The target is a DsrE family protein: MADALCLHIDANDPARLRLALKNARNYLTVVGEAPVTLLANGPAVNLFTAPNPELEAMAAELTGKGVRIELCQFALNEHKITPEQLWSCCTVVPAGMGALVEMQRKGYAYVKP

The starting nanobody, numbered sequentially along the chain: QVQLVESGGGLVQAGGSLRLSCAASGFTYSPSYMAWYRQAPGKEREWVAAIVTVSGYIRYADSVKGRFTISRDNAKNTVYLQMNSLKPEDTAVYYCNVVVLDGGGDPSNYWGQGTQVTVSA

Computed backbone of the complex, before any changes:
């Protein structure tokens, strides 16, 4: 199994999410199978509540291939987002920075698109 | 070339029902996301319902939940919207929306021309 990859976004910018999703897909295309997580904190969590057909379709394809999309609970609280508002492909972690530290300790390569 | 054709719109009294259809053809890749949007006069287009085809996950706008049902016929490449308990505020042009991902994961986003739904009091 290829090296694990962490993609980290924090801006409420659809172009950053699109790039992160393409990075994940391209990596898996080259390596076949690897643990891949996209972690969103800060304002980026807002991206996962809005109707955006292209981005939701891309995210759903990748999570169907085993990519994890993790959102920071502190960021969700700050932006007043409830779990019912999120795309189904998303999961929530207690603290985004904690998840990032843990992934790096587990040997994930860290990339911020 | 990709074509989306909506049908089933019309005039109906409040409390009535309509079933919208969107026939999709010309795709090289299977649709990944299929949805209905609507636009009332003087308002912005709003999302109504969607189905994420790979997972079968279905979502509805709060304003239609419990009254509208989205469904799909894979054999005919058609998506439906069953609209029950219609209200005058449901009056709008209804648009079919389809997203297809190519082999590189790049999305192409397609829209139909729309079908008018008018709900009289």
């Amino acid at each position: 199994m290829a090296d694990a990859l962490c993609l980290h976004i924090d801006a409420n910018d659809p172009a950053r999410l699109r790039l992160a999703l393409k990075n994940a897909r391209n990596y898996l295309t080259v390596v076949g199978e690897a643990p891949v997580t996209l972690l969103a904190n800060g304002p980026a969590v807002n991206l996962f509540t809005a109707p955006n057909p292209e981005l939701e379709a891309m995210a759903a394809e990748l999570t169907g291939k085993g990519v994890r999309i993790e959102l920071c609970q502190f960021a969700l609280n700050e932006h007043k987002i409830t779990p019912e508002q999120l795309w189904s492909c998303c999961t929530v972690v207690p603290a985004g920075m904690g998840a990032l530290v843990e992934m790096q300790r587990k040997g994930y390569a860290y990339v911020k698109p | 070339q990709v074509q989306l054709v909506e049908s089933g719109g019309g005039l109906v009294q409040a409390g009535g029902s309509l079933r919208l259809s969107c026939a999709a053809s010309g795709f090289t890749y299977s649709p990944s996301y299929m949805a209905w949007y609507r636009q009332a006069p003087g308002k912005e287009r709003e999302w109504v319902a969607a189905i994420v085809t790979v997972s079968g996950y279905i979502r509805y706008a709060d304003s239609v939940k419990g009254r509208f049902t989205i469904s799909r016929d894979n054999a005919k490449n058609t998506v439906y919207l069953q609209m029950n308990s219609l209200k005058p505020e449901d009056t709008a042009v209804y648009y079919c929306n389809v997203v297809v991902l190519d082999g590189g994961g790049d999305p192409s986003n397609y829209w139909g021309q729309g079908t008018q739904v008018t709900v009289s009091a």

All structures and outcomes here were computed rather than measured, with each effect judged by comparing predicted interfaces.

The first variant was S55G, at a binder CDR2 serine with no consistent target contact. With S55G in place, the binder was predicted to outperform the starting design, and the replacement was kept. Gly55 made no consistent contact either, but nearby binder Tyr57 gained a hydrogen bond to target Glu56. Glycine's backbone freedom may have helped the loop settle.

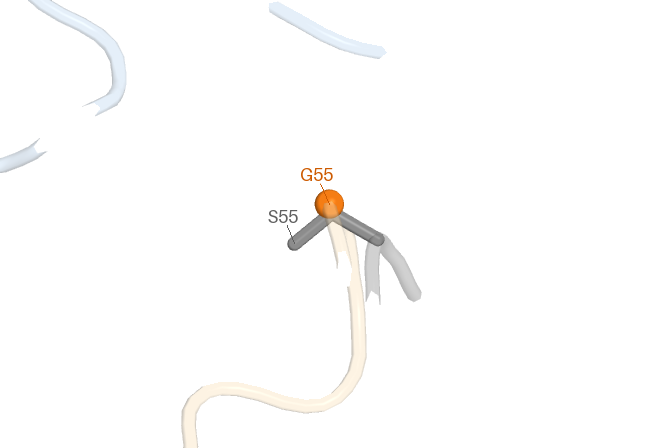
S55G, with the old side chain gray and the new residue orange; target residues, blue in close-ups, are too distant to appear. Here and below, any dashes link polar atoms that lie close in one sampled model; the text counts only contacts that most of the models share.

Y33R+R59I+L101Q+D102Q spanned all three CDRs. Binder Tyr33 had rested on target Pro53 and Glu56, Arg59 had formed a salt bridge with that glutamate, and Leu101 had covered target Ala57, Met58 and Glu61. Binder Asp102 had no regular partner. After these replacements, predicted binding was far looser. No reliable pose emerged, so the cause is uncertain, though three interface side chains had changed character at once.

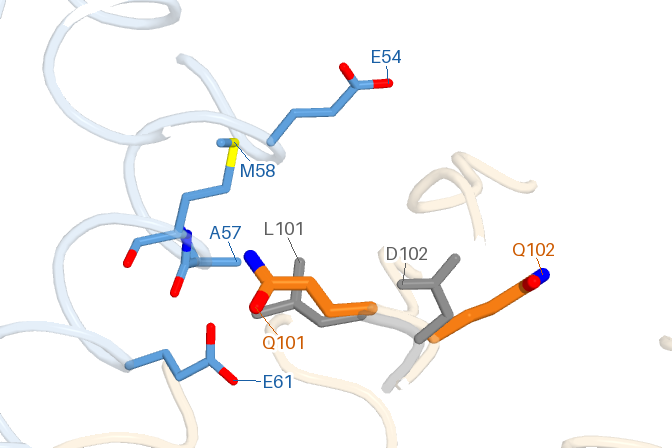
L101Q and D102Q, overlaid on the earlier pose beside target Glu54, Ala57, Met58 and Glu61.

In Y33F+V54L+G105D+P107F, binder Tyr33 changed along with Val54, which had touched target Ala60, and Pro107, which had lain against target Glu54 and Met58. Binder Gly105 had only grazed target Arg25, Met58 and Glu61. Here the replacements sharply lowered predicted binding. The binder could not be placed confidently, and no single change can be blamed.

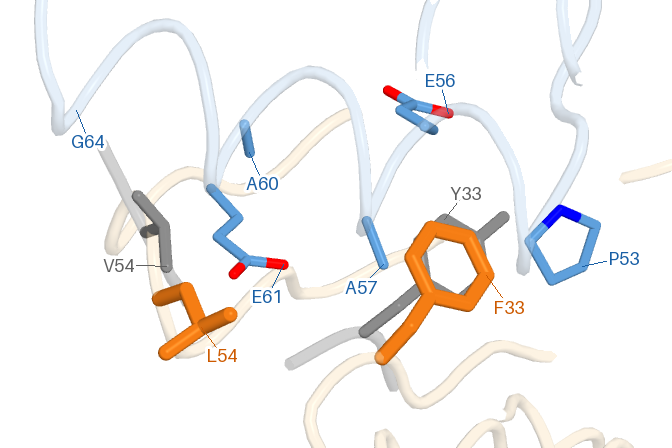
Y33F and V54L with target Pro53, Glu56, Ala57 and Ala60.

L101D altered only the CDR3 leucine lying across target Ala57, Met58 and Glu61. The modelled outcome was a strongly destabilized complex with no dependable pose. Aspartate probably gave up nonpolar packing on this helix while bringing a negative charge close to target Glu61.

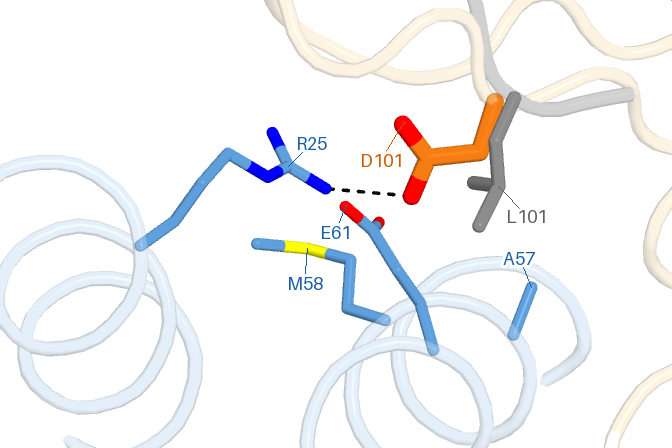
L101D with target Arg25, Ala57, Met58 and Glu61.

S32N+Y57W+L101F+G104T changed that leucine again. Binder Ser32 had brushed target Ala57, Tyr57 had contacted target Glu56 and Ser88, and the Gly104 backbone had hydrogen-bonded to target Arg25. For this combination, computed binding was much lower, and the geometry was uncertain. Every new residue was larger, so crowding is plausible, but its location is unknown.

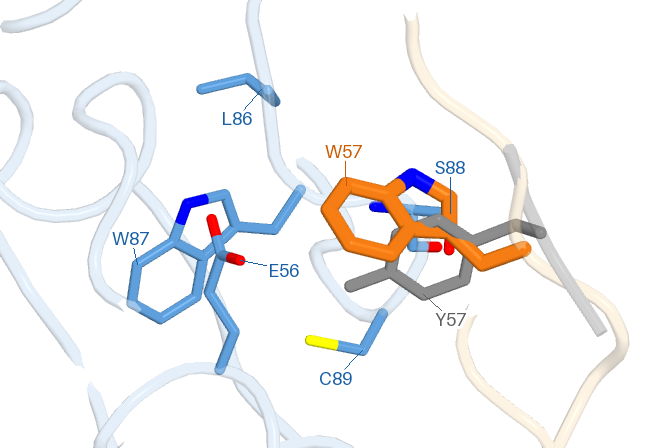
Y57W with target Glu56, Trp87, Ser88 and Cys89.

Y57F removed the hydroxyl from binder Tyr57, a residue that had hydrogen-bonded to target Glu56 and leaned on both it and Ser88. With Y57F in place, the binder roughly matched the best design so far in the prediction, and tyrosine stayed. Phe57 lay against target Ser88 and Cys89 without the hydrogen bond, suggesting that bond was worth little.

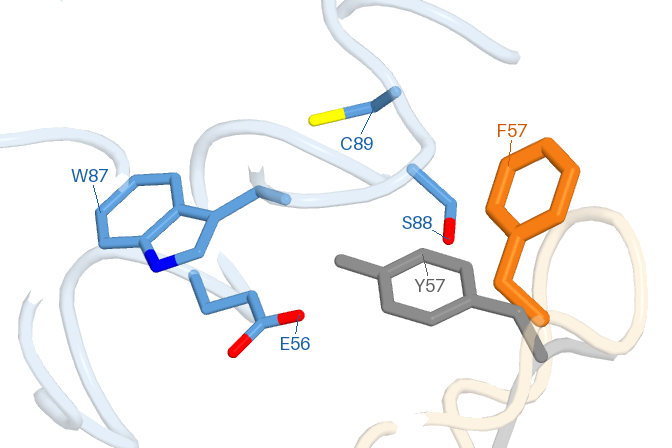
Y57F beside target Glu56, Ser88 and Cys89.

Y57G took away the whole side chain that had reached target Glu56 and Ser88. After Y57G, the binder was expected to bind tighter, and the replacement joined S55G. Gly57 only skimmed target Ser88, so contacts do not explain the gain. Perhaps CDR2 sat more comfortably without an aromatic ring to accommodate.

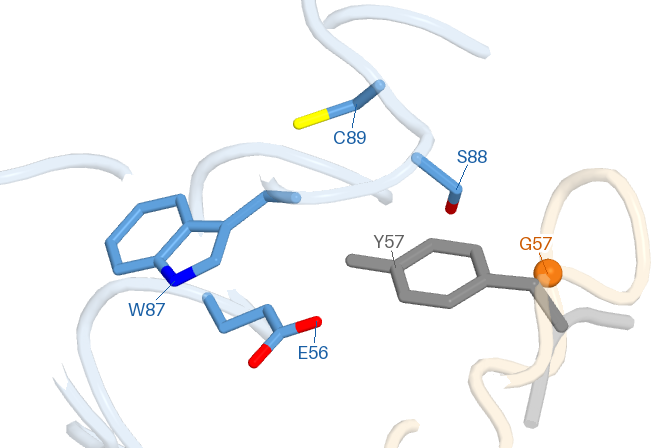
Y57G beside target Glu56, Trp87 and Ser88.

Y33T shortened the CDR1 tyrosine, which by then covered target Pro53, Glu56 and Ala57. Here the replacement greatly lowered modelled binding. Thr33 scarcely reached target Pro53 and Ala57, and CDR3 rearranged its polar contacts, with binder Asp106 switching from target Arg25 to Lys22. Threonine was probably too short to supply the ring's broad contact with the helix.

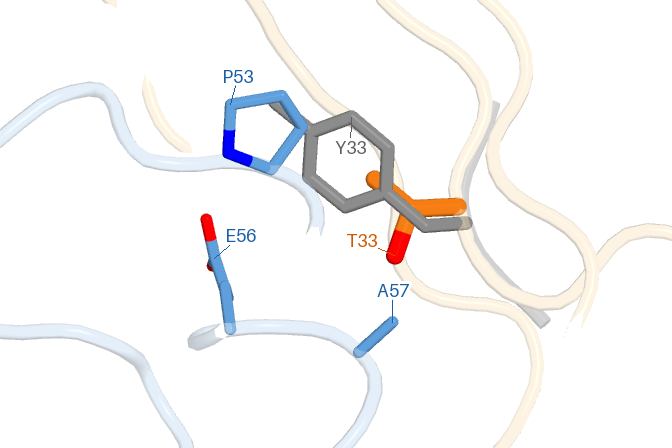
Y33T with target Pro53, Glu56 and Ala57.

L101I exchanged the binder leucine on target Ala57, Met58 and Glu61 for its isomer. The predicted outcome was a more stable complex, and Ile101 was carried forward. It touched the same residues, while binder Val99 lost contact with target Glu54. The contacts offer no clear reason, though branching nearer the backbone may have fitted this patch better while preserving its nonpolar cover.

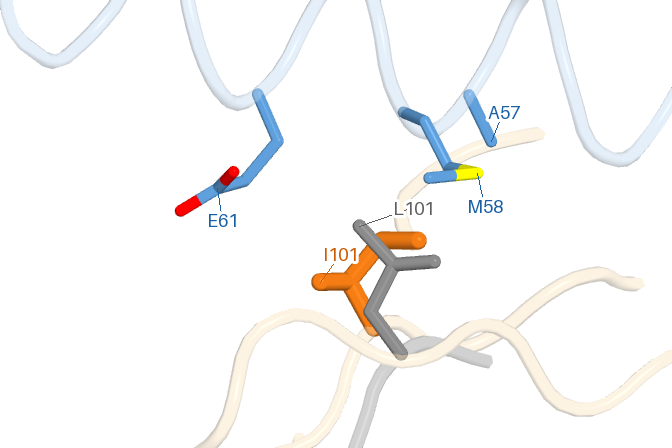
L101I with target Ala57, Met58 and Glu61.

G105S added a small polar side chain to a CDR3 glycine whose backbone now hydrogen-bonded to target Arg25. For G105S, predicted binding was lower. Ser105 kept that bond, but binder Gly104 lost its own to the same arginine, and Asp106 gained a salt bridge with target Lys22. Serine may have disturbed the loop without adding enough packing to compensate.

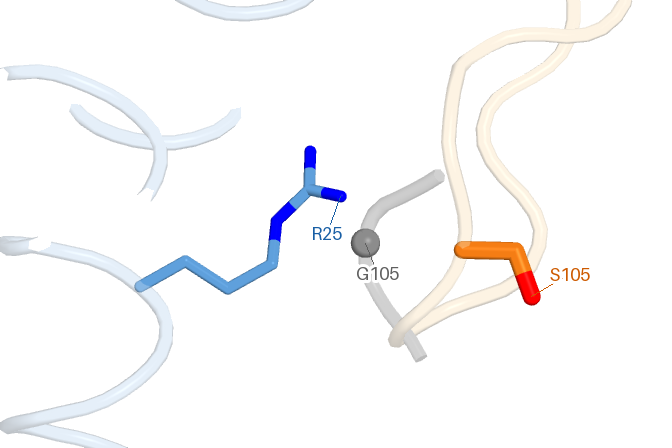
G105S near target Arg25, with the earlier binder overlaid on the new pose.

S32V replaced the CDR1 serine that lightly touched target Ala57. With S32V in place, the modelled binder was about level with the best design so far, which stayed unchanged. Val32 sat more fully against that alanine, but binder Val52 lost target Ala60, and binder Gly105 and Asp106 lost their bonds to target Arg25. Gains and losses may have cancelled.

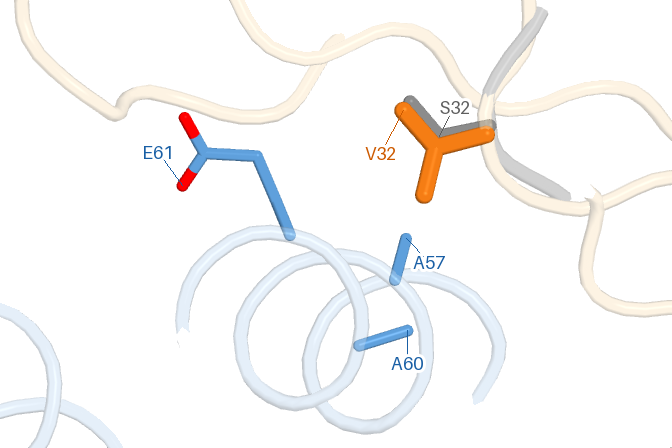
S32V with target Ala57, Ala60 and Glu61.

P107W put tryptophan where the CDR3 proline had met target Glu54 and Met58. After P107W, the binder was predicted to bind far more loosely. There was no trustworthy pose to inspect, but the large ring may not have fitted, or the loop may have needed proline's rigidity.

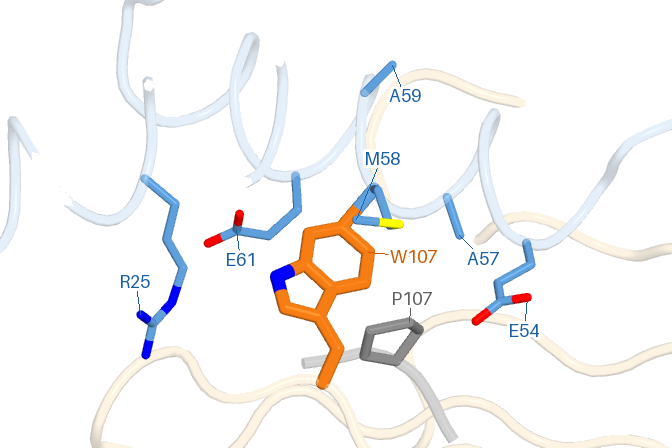
P107W with target Glu54, Ala57 and Met58.

P107S tried a small residue at the same contact with target Glu54 and Met58. Here too, computed binding fell steeply. Ser107 only grazed target Glu54, and binder Gly105 and Asp106 let go of target Arg25. Since both large and small replacements fared badly, proline likely provided a particular loop shape as well as compact packing.

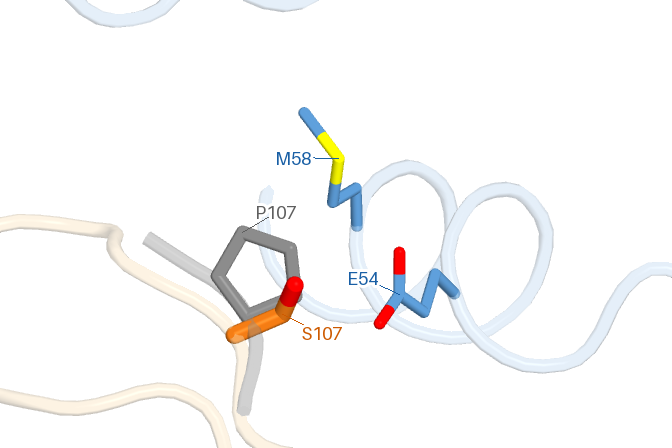
P107S with target Glu54 and Met58.

Y33N+R59F+I101V+N109K changed binder Tyr33 and Ile101, both seated on the target helix around Ala57. Binder Arg59 had paired with target Glu56 and rested on Trp87, while binder Asn109 had touched target Glu54. The outcome was a much less stable predicted complex, with no well-defined pose. Losing the tyrosine ring or the salt bridge could account for it, but the effects cannot be separated.

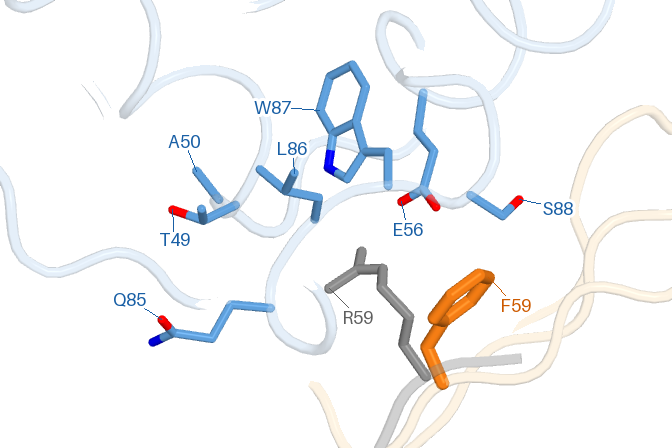
R59F, overlaid on the earlier pose near target Glu56, Trp87 and Ser88.

S32V+I58T+G104N+G105L revisited the binder serine beside target Ala57. Binder Ile58 had no consistent contact, and both glycines had backbone hydrogen bonds to target Arg25. For this combination, predicted binding was higher, and all four replacements were kept.

Binder Leu105 now nestled among target Leu21, Lys22, Arg25, Met58, Glu61 and Leu62, bridging two helical stretches. Binder Asn104 hydrogen-bonded to target Arg25 and, through its backbone, Lys22. Binder Val32 met target Ala57 and Glu61, while Thr58 had no regular partner. Elsewhere, the binder's Gly103 backbone bonded to target Arg25, its Asp106 switched from that arginine to Lys22, and its Val54 lost target Ala60. The leucine's packing is an appealing explanation, especially as S32V alone had changed little, but no variant isolated it.

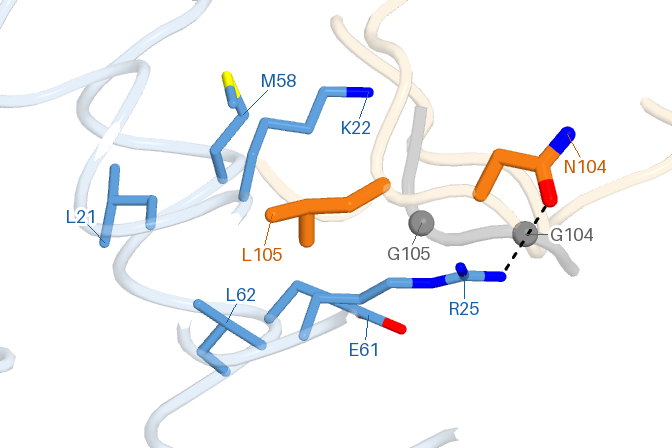
G105L and G104N with target Leu21, Lys22, Arg25, Met58, Glu61 and Leu62.

R59Y replaced only the CDR2 arginine that paired with target Glu56 and lay against Trp87. With R59Y in place, the binder was predicted to fall far short of the best design so far. Its placement was uncertain, but neutral tyrosine cannot form the salt bridge, which suggests that the charge mattered.

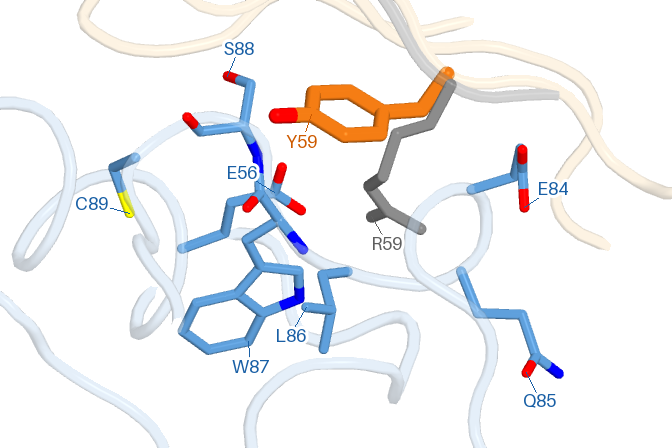
R59Y, overlaid on the earlier pose near target Glu56, Leu86 and Trp87.

L105Y enlarged the binder leucine sitting among target Leu21, Lys22, Arg25, Met58, Glu61 and Leu62. After L105Y, the binder was expected to bind about as before, so leucine stayed. Tyr105 covered the same residues, adding a hydrogen bond from its backbone to target Lys22 and another to the backbone of target Met58. Binder Asn104, however, lost its bonds to target Lys22 and Arg25, possibly offsetting the gain.

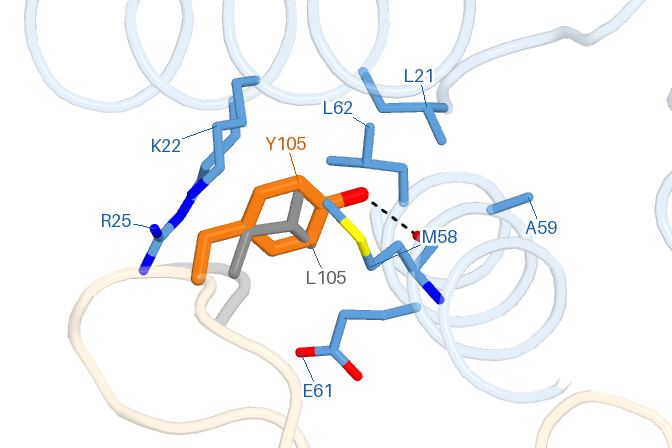
L105Y with target Leu21, Lys22, Arg25, Met58 and Leu62.

The best design overall, predicted to bind far better than the start, carried S32V+S55G+Y57G+I58T+L101I+G104N+G105L: QVQLVESGGGLVQAGGSLRLSCAASGFTYSPVYMAWYRQAPGKEREWVAAIVTVGGGTRYADSVKGRFTISRDNAKNTVYLQMNSLKPEDTAVYYCNVVVIDGNLDPSNYWGQGTQVTVSA

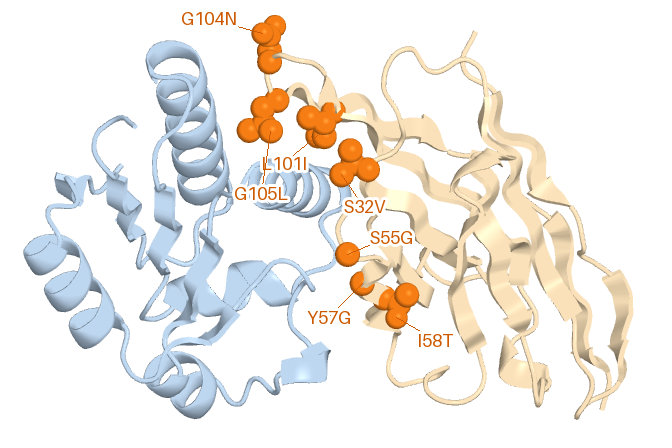
The final complex, with the target pale blue, the binder pale orange and side chains that differ from the start as orange spheres.

Against this target, the predictions favor a binder that covers the helix from Pro53 to Glu61 with closely fitting side chains: tyrosine at binder position 33, a branched nonpolar residue at 101, preferably isoleucine, and proline at 107. They also favor binder Arg59 opposite target Glu56. Leucine or tyrosine at binder position 105 can span the patch around target Leu21, Met58 and Leu62, while neighbouring CDR3 backbone groups and Asp106 engage target Lys22 and Arg25. In CDR2, glycine is favored at 55 and 57 despite making little contact. The binder changes to avoid, judging by the single replacements, are a short side chain at 33, negative charge at 101, serine at 105, and loss of either Arg59 or Pro107.